Side-chain changes in a minibinder against a Companilactobacillus hydrolase

The target is a hydrolase from Companilactobacillus, or possibly one domain of it.

Target sequence: MKKAIIYVHGKGGSALEAERFKKNCPGFEMIGVDYREYLPWVVEKQVRDTYEKLTSKYDQIFLLANSIGVYFSMLALQDMPIKKALFISPILDMEKSITDTLEENNLTEADLRDQQEITLGRKTLSWKYLQFVREHPINWQIETEILYGQKDDHTSNEVLNDFVGNHNAHVTIMENGEHWFHTKEQLTFLDNWMKKTVES

Starting binder sequence: SDDDDDDDVLDAIDYFLLRLDSISSSSSSSSFFFADDEDDAEFDESLSAVAALAEPLRRRGGRVSDESLEEFIKLISDFAKKYGLY

Predicted complex (target, then binder):
């Protein structure tokens, strides 16, 4: 049985991160999606194209996704026979992520609509992006394991619990874990979680 | 044992350096994220300073004290949070 994992990185990451994580999944070929533009209509096509190239070569295809890569992966793969998904620090509600950012900056949706794009330091909000998110709802049914840092400040406990309560999903929480798993202890926890859950 | 701890430390540093290389080689970002020229100059100096601290730690391996490593990891965490790198 030939098994593959599609890896979809998060913000600031790269496809090369698959080389670090593949040690946790012996017997799998891990393929990182090399995307550089964080637009859902662009990344959806890249993820789907990667999936389609793998269907003739592998008997089972799994997903490993991080942060915003979770949103892009759900958008692209929700209707595909993915065997199992592993989500690290997921962005589970992209609409809320965008609207919360507006509120935190004392902006309204009307402001975003009228300006089309608003730059906030190193962040650019886009009306077209928000419209796309609302016009393309996600119906995720794939068996999913979630790793969530207790101190994650990108996805609230409310969003996480709502997702888990409405989907075929189980969550593992790391005490003092963050949105970015990067310390020695955090990476050890992540690696052990991945080894335990990929074939569970 | 101490050898396992040294490997974990080097792995964390290597993972951080991989993230820095990805960020510095990719100037384009999603429409959800954008940097201006003034922030780029300060960012580049800060990034170079953090990278310069990382390389000696990687070469030293297990000869770095736990306190020095924890201070370095805190610096990269604070840097990454300041510039929205995740």
């Amino acid at each position: 049985m030939k098994k593959a994992i599609i890896y979809v990185h998060g913000k600031g990451g790269s496809a090369l991160e698959a080389e670090r994580f593949k040690k946790n999944c012996p017997g799998f070929e891990m393929i990182g999606v090399d995307y550089r533009e964080y637009l859902p209509w662009v990344v959806e096509k890249q993820v789907r194209d990667t999936y389609e190239k793998l269907t003739s070569k592998y008997d089972q295809i799994f997903l490993l996704a991080n942060s915003i890569g979770v949103y892009f992966s759900m958008l692209a793969l929700q209707d595909m026979p993915i065997k199992k998904a592993l989500f690290i620090s997921p962005i589970l509600d992209m609409e809320k992520s965008i609207t919360d950012t507006l509120e935190e900056n004392n902006l309204t949706e009307a402001d975003l609509r009228d300006q089309q794009e608003i730059t906030l330091g190193r962040k650019t909000l886009s009306w077209k992006y928000l419209q796309f998110v609302r016009e393309h709802p996600i119906n995720w049914q794939i068996e999913t394991e979630i790793l969530y840092g207790q101190k994650d400040d990108h996805t609230s406990n409310e969003v996480l619990n709502d997702f888990v309560g409405n989907h075929n999903a189980h969550v593992t929480i790391m005490e003092n874990g963050e949105h970015w798993f990067h310390t020695k202890e955090q990476l050890t926890f992540l690696d052990n979680w991945m080894k335990k859950t990929v074939e569970s | 044992s101490d050898d396992d701890d040294d490997d974990d430390v080097l792995d964390a540093i290597d993972y951080f350096l991989l993230r820095l290389d990805s960020i510095s080689s990719s100037s384009s970002s999603s429409s959800f994220f954008f940097a201006d020229d003034e922030d780029d100059a300060e960012f580049d100096e800060s990034l170079s300073a953090v990278a310069a601290l990382a390389e000696p730690l990687r070469r030293r391996g297990g000869r770095v004290s736990d306190e020095s490593l924890e201070e370095f990891i805190k610096l990269i965490s604070d840097f990454a949070k300041k510039y929205g790198l995740y």

All structures and binding effects here come from computation, not from measurement.

Changing binder valine 9 to leucine, in helix 1, gives a mutant predicted to bind much like the parent sequence, which for now is the starting design. Neither can be placed reliably on the target, so no contacts explain the result. Val9 stays.

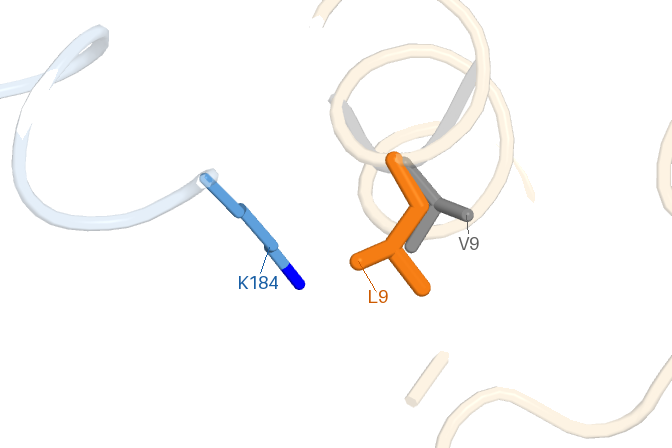
Valine 9 to leucine with target Lys184, the old side chain in gray, the new in orange and the target in blue. These views use one predicted model apiece and draw its polar contacts as dashes; the text follows the consensus of the predictions, so the two can differ.

Changing phenylalanine 34 to leucine in helix 1 and phenylalanine 43 to aspartate in helix 2 diminishes predicted binding relative to the parent sequence. The mutant loses aromatic surface and gains a charge, but its placement is uncertain and neither change can be singled out. Both are dropped.

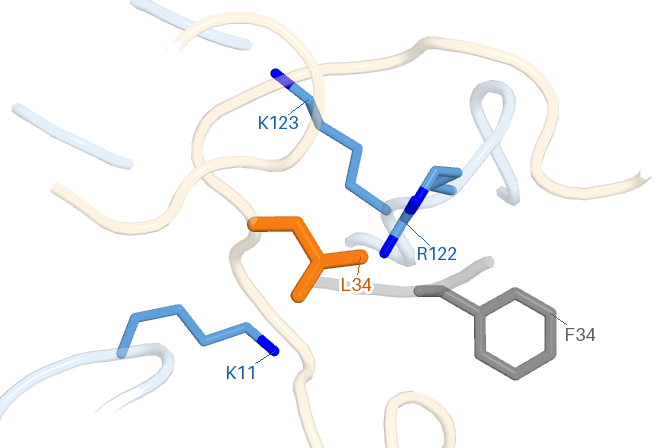
Phenylalanine 34 to leucine with target Lys11, Arg122 and Lys123, the old binder overlaid on the new pose.

For aspartate 11 to asparagine, in helix 1, the computed outcome is a loss. The amide keeps the shape but removes the negative charge, which may matter, though there is no dependable model of the complex to show why. Asp11 stays.

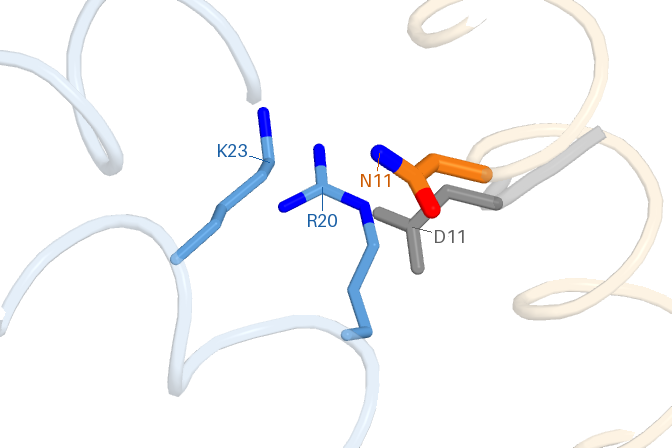
Aspartate 11 to asparagine with target Arg20 and Lys23, the old binder overlaid on the new pose.

With leucine 18 changed to glutamate, also in helix 1, the complex is predicted to hold less tightly than that of the parent sequence. A charge replaces a hydrophobic group, but the binding arrangement is again too uncertain to interpret. Leu18 stays.

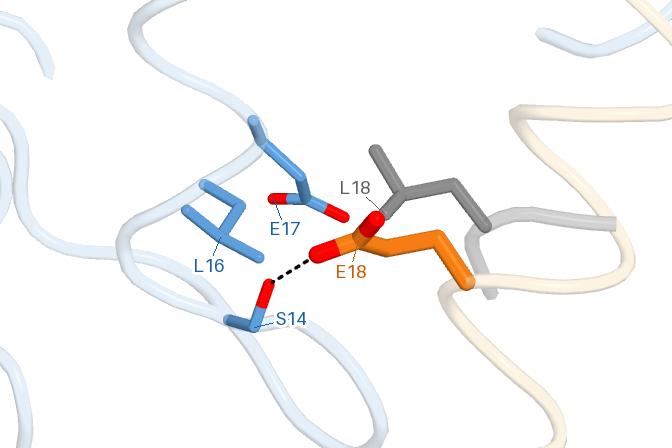
Leucine 18 to glutamate with target Ser14, Leu16 and Glu17.

The alanine 12 to threonine mutant is expected to bind more tightly than the parent sequence. The binder can now be placed on the target, yet Thr12, in helix 1, makes no consistent contact, so the contacts leave the gain unexplained. This mutant becomes the parent sequence.

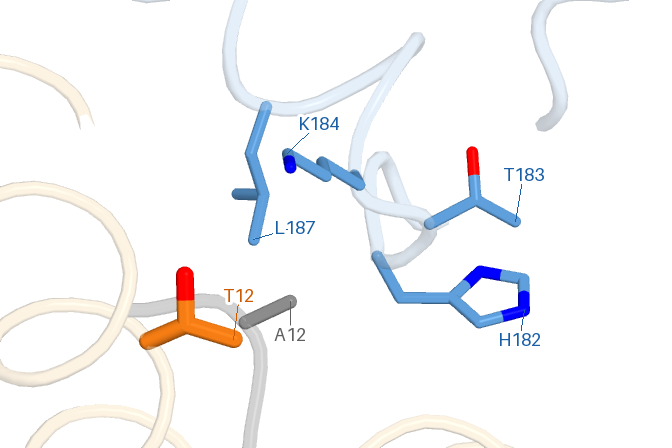
Alanine 12 to threonine with target His182, Thr183, Lys184 and Leu187.

In the model, changing glutamate 70 to leucine greatly weakens the interface. Glu70, in helix 3, has no lasting target contact, yet with leucine the binder loses its defined position. The cause is unclear, although an exposed charge may help a small protein keep its fold. Glu70 stays.

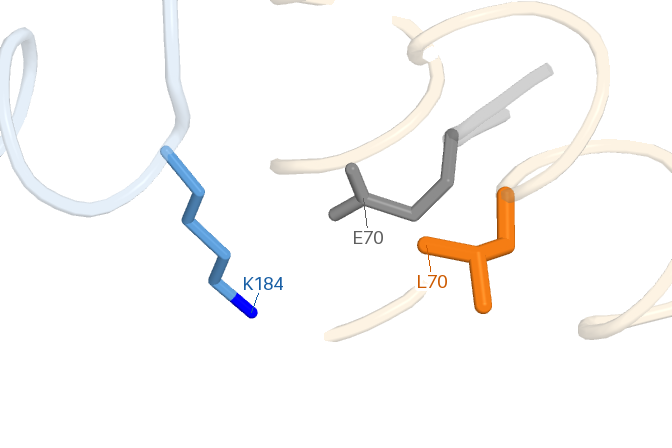
Glutamate 70 to leucine with target Lys184.

Changing leucine 85 to glutamate, in the terminal loop, makes predicted binding far looser. Leu85 brushes target Lys11 and Gly12, while the mutant has no reliable placement. A nearby lysine does not guarantee a salt bridge, and this spot may suit a nonpolar group better. Leu85 stays.

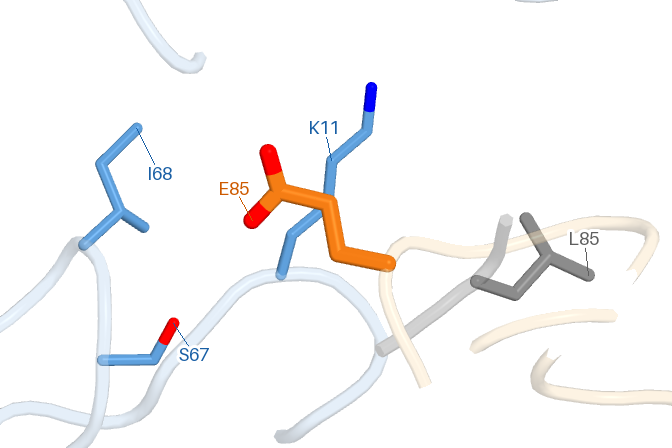
Leucine 85 to glutamate with target Lys11, Ser67 and Ile68.

Against the parent sequence, changing tyrosine 15 to isoleucine and phenylalanine 33 to leucine, both in helix 1, sharply reduces computed binding. Binder Tyr15 rests against target Glu17, Arg20 and Leu187 and hydrogen-bonds to Trp180, while binder Phe33 meets target Tyr38. The mutant cannot be positioned with confidence. Smaller aliphatic side chains probably cannot cover these surfaces, and isoleucine has no hydroxyl, but the two effects cannot be separated. Both changes are dropped.

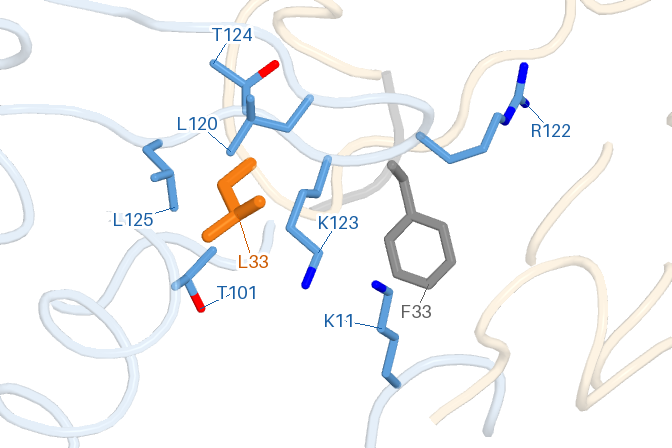
Phenylalanine 33 to leucine with target residues including Lys11, Leu120 and Arg122, the mutant overlaid on the earlier pose.

For serine 29 to tyrosine, in helix 1, the predicted outcome is a wash. Both side chains only graze target Arg36, so the large ring seems to find nothing extra to hold. Ser29 stays.

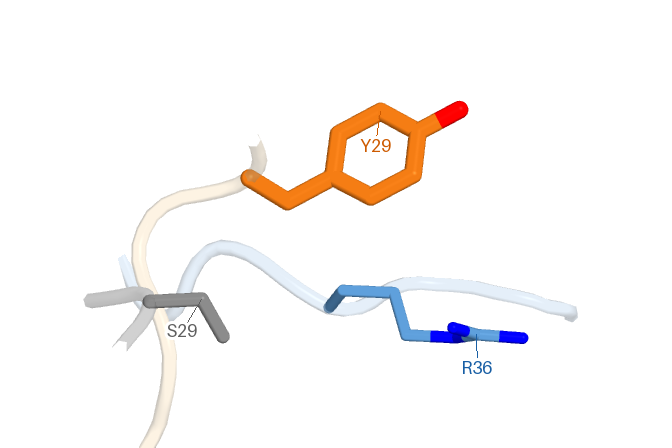
Serine 29 to tyrosine with target Arg36, the old binder overlaid on the new pose.

With phenylalanine 16 changed to histidine and serine 22 to alanine, both in helix 1, the modelled complex holds far more tightly than that of the parent sequence. Phe16 lies against target Trp180, His182 and Leu187. His16 gives up Leu187 but adds a hydrogen bond to the backbone of target His182, which phenylalanine's ring cannot make. Ala22 loses serine's hydrogen bonds to the backbone of target Gly12 and Gly13, and only skims them and Ser14.

Elsewhere, binder Asp8 meets target Lys184, and binder Asp11 forms a salt bridge with target Arg20 while nearing the like-charged Asp191. Binder Tyr15 leaves target Glu17. The histidine's hydrogen bond is a plausible contributor, but neither change is tested alone. Both enter the parent sequence.

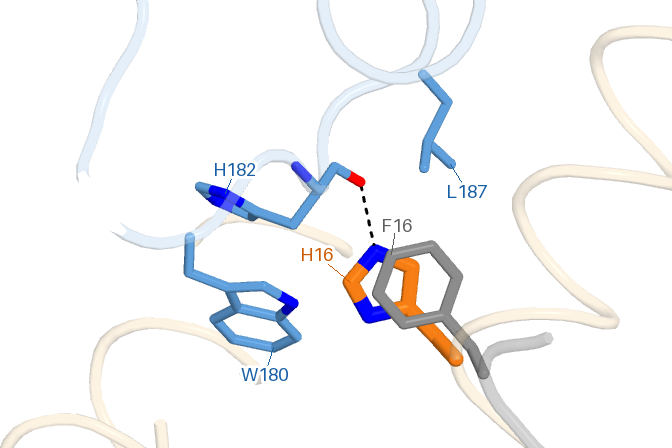
Phenylalanine 16 to histidine with target Trp180, His182 and Leu187.

The alanine 49 to glutamate mutant is predicted to bind about as tightly as the parent sequence. This helix 2 position makes no regular target contact with either residue. Elsewhere, binder Phe34 reaches target Lys11, while binder Arg19 and Ser77 slip off target Gly13 and His182, respectively, with no net effect. Ala49 stays.

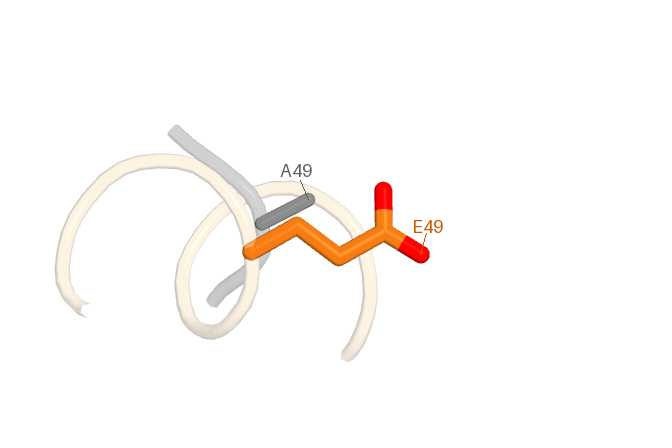
Alanine 49 to glutamate, with no target residue close enough to draw.

Modelling suggests that threonine 12 to isoleucine leaves the interface about as strong. Thr12 by now lightly touches target His182, Thr183, Lys184 and Leu187. Ile12 sits more firmly against the last two, but binder Asp8 and Asp66 lose target Lys184, and binder Tyr15 loses target His182. Local gains may be offset by these losses, and threonine's hydroxyl appears dispensable. Thr12 stays.

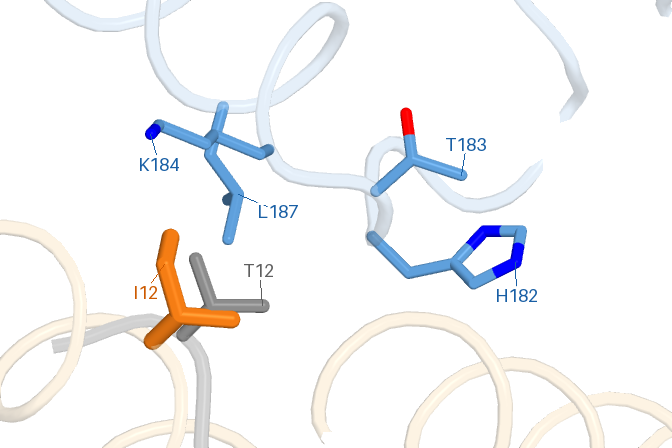
Threonine 12 to isoleucine with target His182, Thr183, Lys184 and Leu187.

Changing aspartate 11 to proline and tyrosine 83 to arginine gives a mutant expected to bind far more loosely. Asp11 forms salt bridges with target Arg20 and Lys23, whereas Pro11 offers only a backbone hydrogen bond to Arg20 and may distort helix 1. In helix 3, Tyr83 lies against target Arg122, which the like-charged Arg83 hardly reaches. Binder Asp40 and Phe43 also lose Arg122, and binder Ala80 loses target Trp180, despite new contacts along helix 1. Either change could be responsible, though the earlier asparagine mutant also argues for an acid at position 11. Both are dropped.

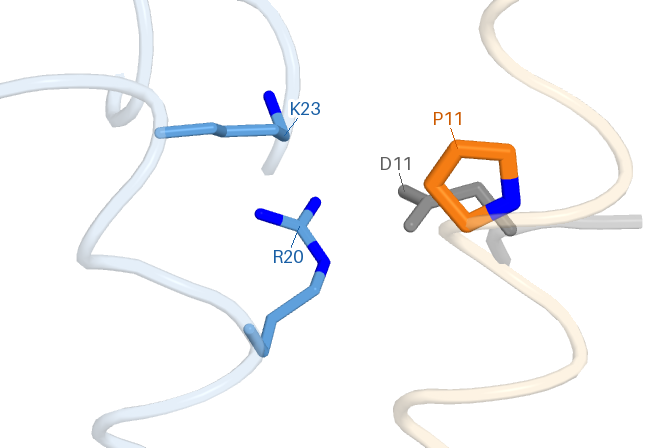
Aspartate 11 to proline with target Arg20 and Lys23.

Relative to the parent sequence, isoleucine 76 to lysine lowers predicted binding. Both helix 3 residues make only glancing contact with target Trp180, but binder Leu69 loses target Lys184 in the mutant. A charge in place of a hydrophobic group may unsettle how the helix sits. Ile76 stays.

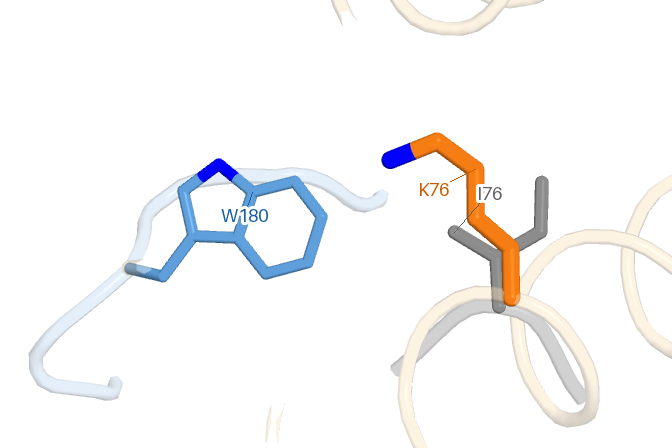
Isoleucine 76 to lysine with target Trp180.

For isoleucine 73 to glutamate together with tyrosine 86 to glutamate, the computed outcome is a gain. In helix 3, Glu73 keeps isoleucine's contact with target Thr183, and adds a hydrogen bond to the backbone of Lys184 and another from its own backbone to His182. At the chain's end, Glu86 lies against target His154, His179 and Trp180 as tyrosine does, though close to the like-charged Asp153.

Binder Tyr15 regains target Glu17 and binder Leu85 settles against target Gly12. Meanwhile Tyr15 loses target His182, and binder His16 no longer nestles against Trp180 and His182. Carboxylates are good partners for backbone amides, so Glu73 may drive the gain, but no mutant isolates it. Both changes enter the parent sequence.

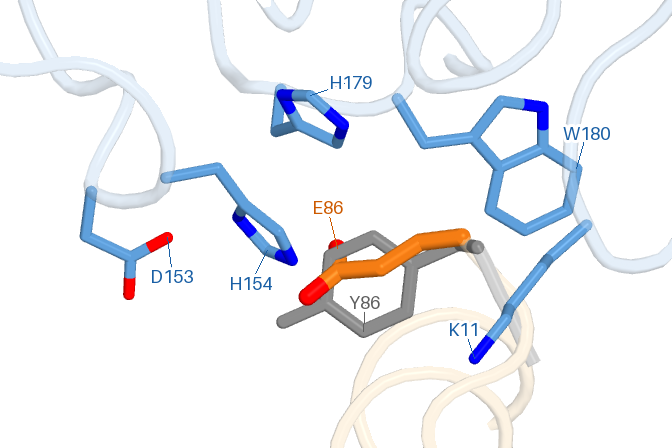
Tyrosine 86 to glutamate with target Lys11, Asp153, His154, His179 and Trp180.

With serine 29 changed to arginine and tyrosine 83 to phenylalanine, the complex is predicted to hold about as tightly as that of the parent sequence. Arg29 loses serine's faint contact with target Arg36, and binder Glu86 leaves target Trp180. Phe83 still lies against target Arg122, suggesting that the ring matters more than the hydroxyl. Neither change is kept.

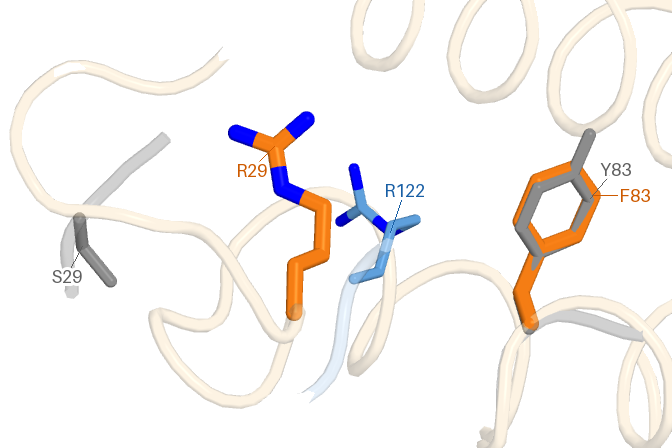
Serine 29 to arginine and tyrosine 83 to phenylalanine with target Arg122, the old binder overlaid on the new pose.

The best design carries Thr12, His16, Ala22, Glu73 and Glu86. It has a confidently modelled interface and is predicted to bind far better than the start.

Final binder sequence: SDDDDDDDVLDTIDYHLLRLDAISSSSSSSSFFFADDEDDAEFDESLSAVAALAEPLRRRGGRVSDESLEEFEKLISDFAKKYGLE

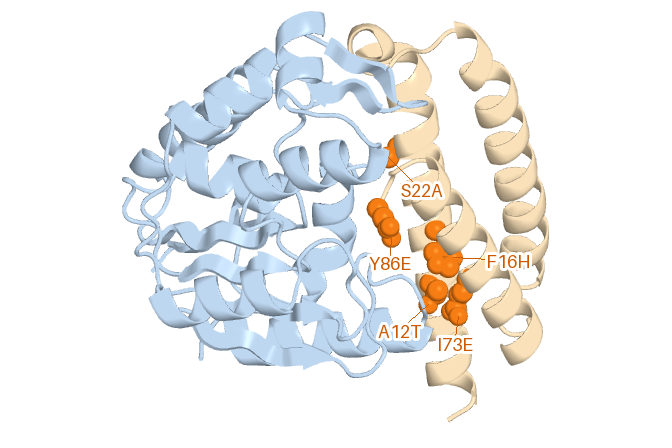
The whole final complex, with the target pale blue, the binder pale orange and the side chains that differ from the start as orange spheres.

The predictions favor a binder that grips the target from Glu178 to Leu187 with helices 1 and 3. Binder Tyr15, Ile76 and Ala80 cover target Trp180. Hydrogen-bonding side chains at binder positions 16 and 73 meet the backbone of target His182 and Lys184, though each arrives with a second change. A branched threonine or isoleucine suits binder position 12.

Around this center, the models favor complementary charges: binder Asp11 with target Arg20 and Lys23, binder Arg19 with target Glu17, binder Asp40 with target Arg122, binder Asp66 with target Lys184, and binder Lys81 with target Glu178. Of these, only position 11 is varied. Aromatic rings at binder positions 43 and 83 suit target Arg122, while the substitutions tried at 29 and 49 make little difference.

The predictions disfavor removing the acid at binder position 11 or 70 and putting a charge in place of Leu18, Ile76 or Leu85. Less certainly, since the changes come in pairs, they disfavor losing the rings at binder positions 15, 33, 34, 43 and 83.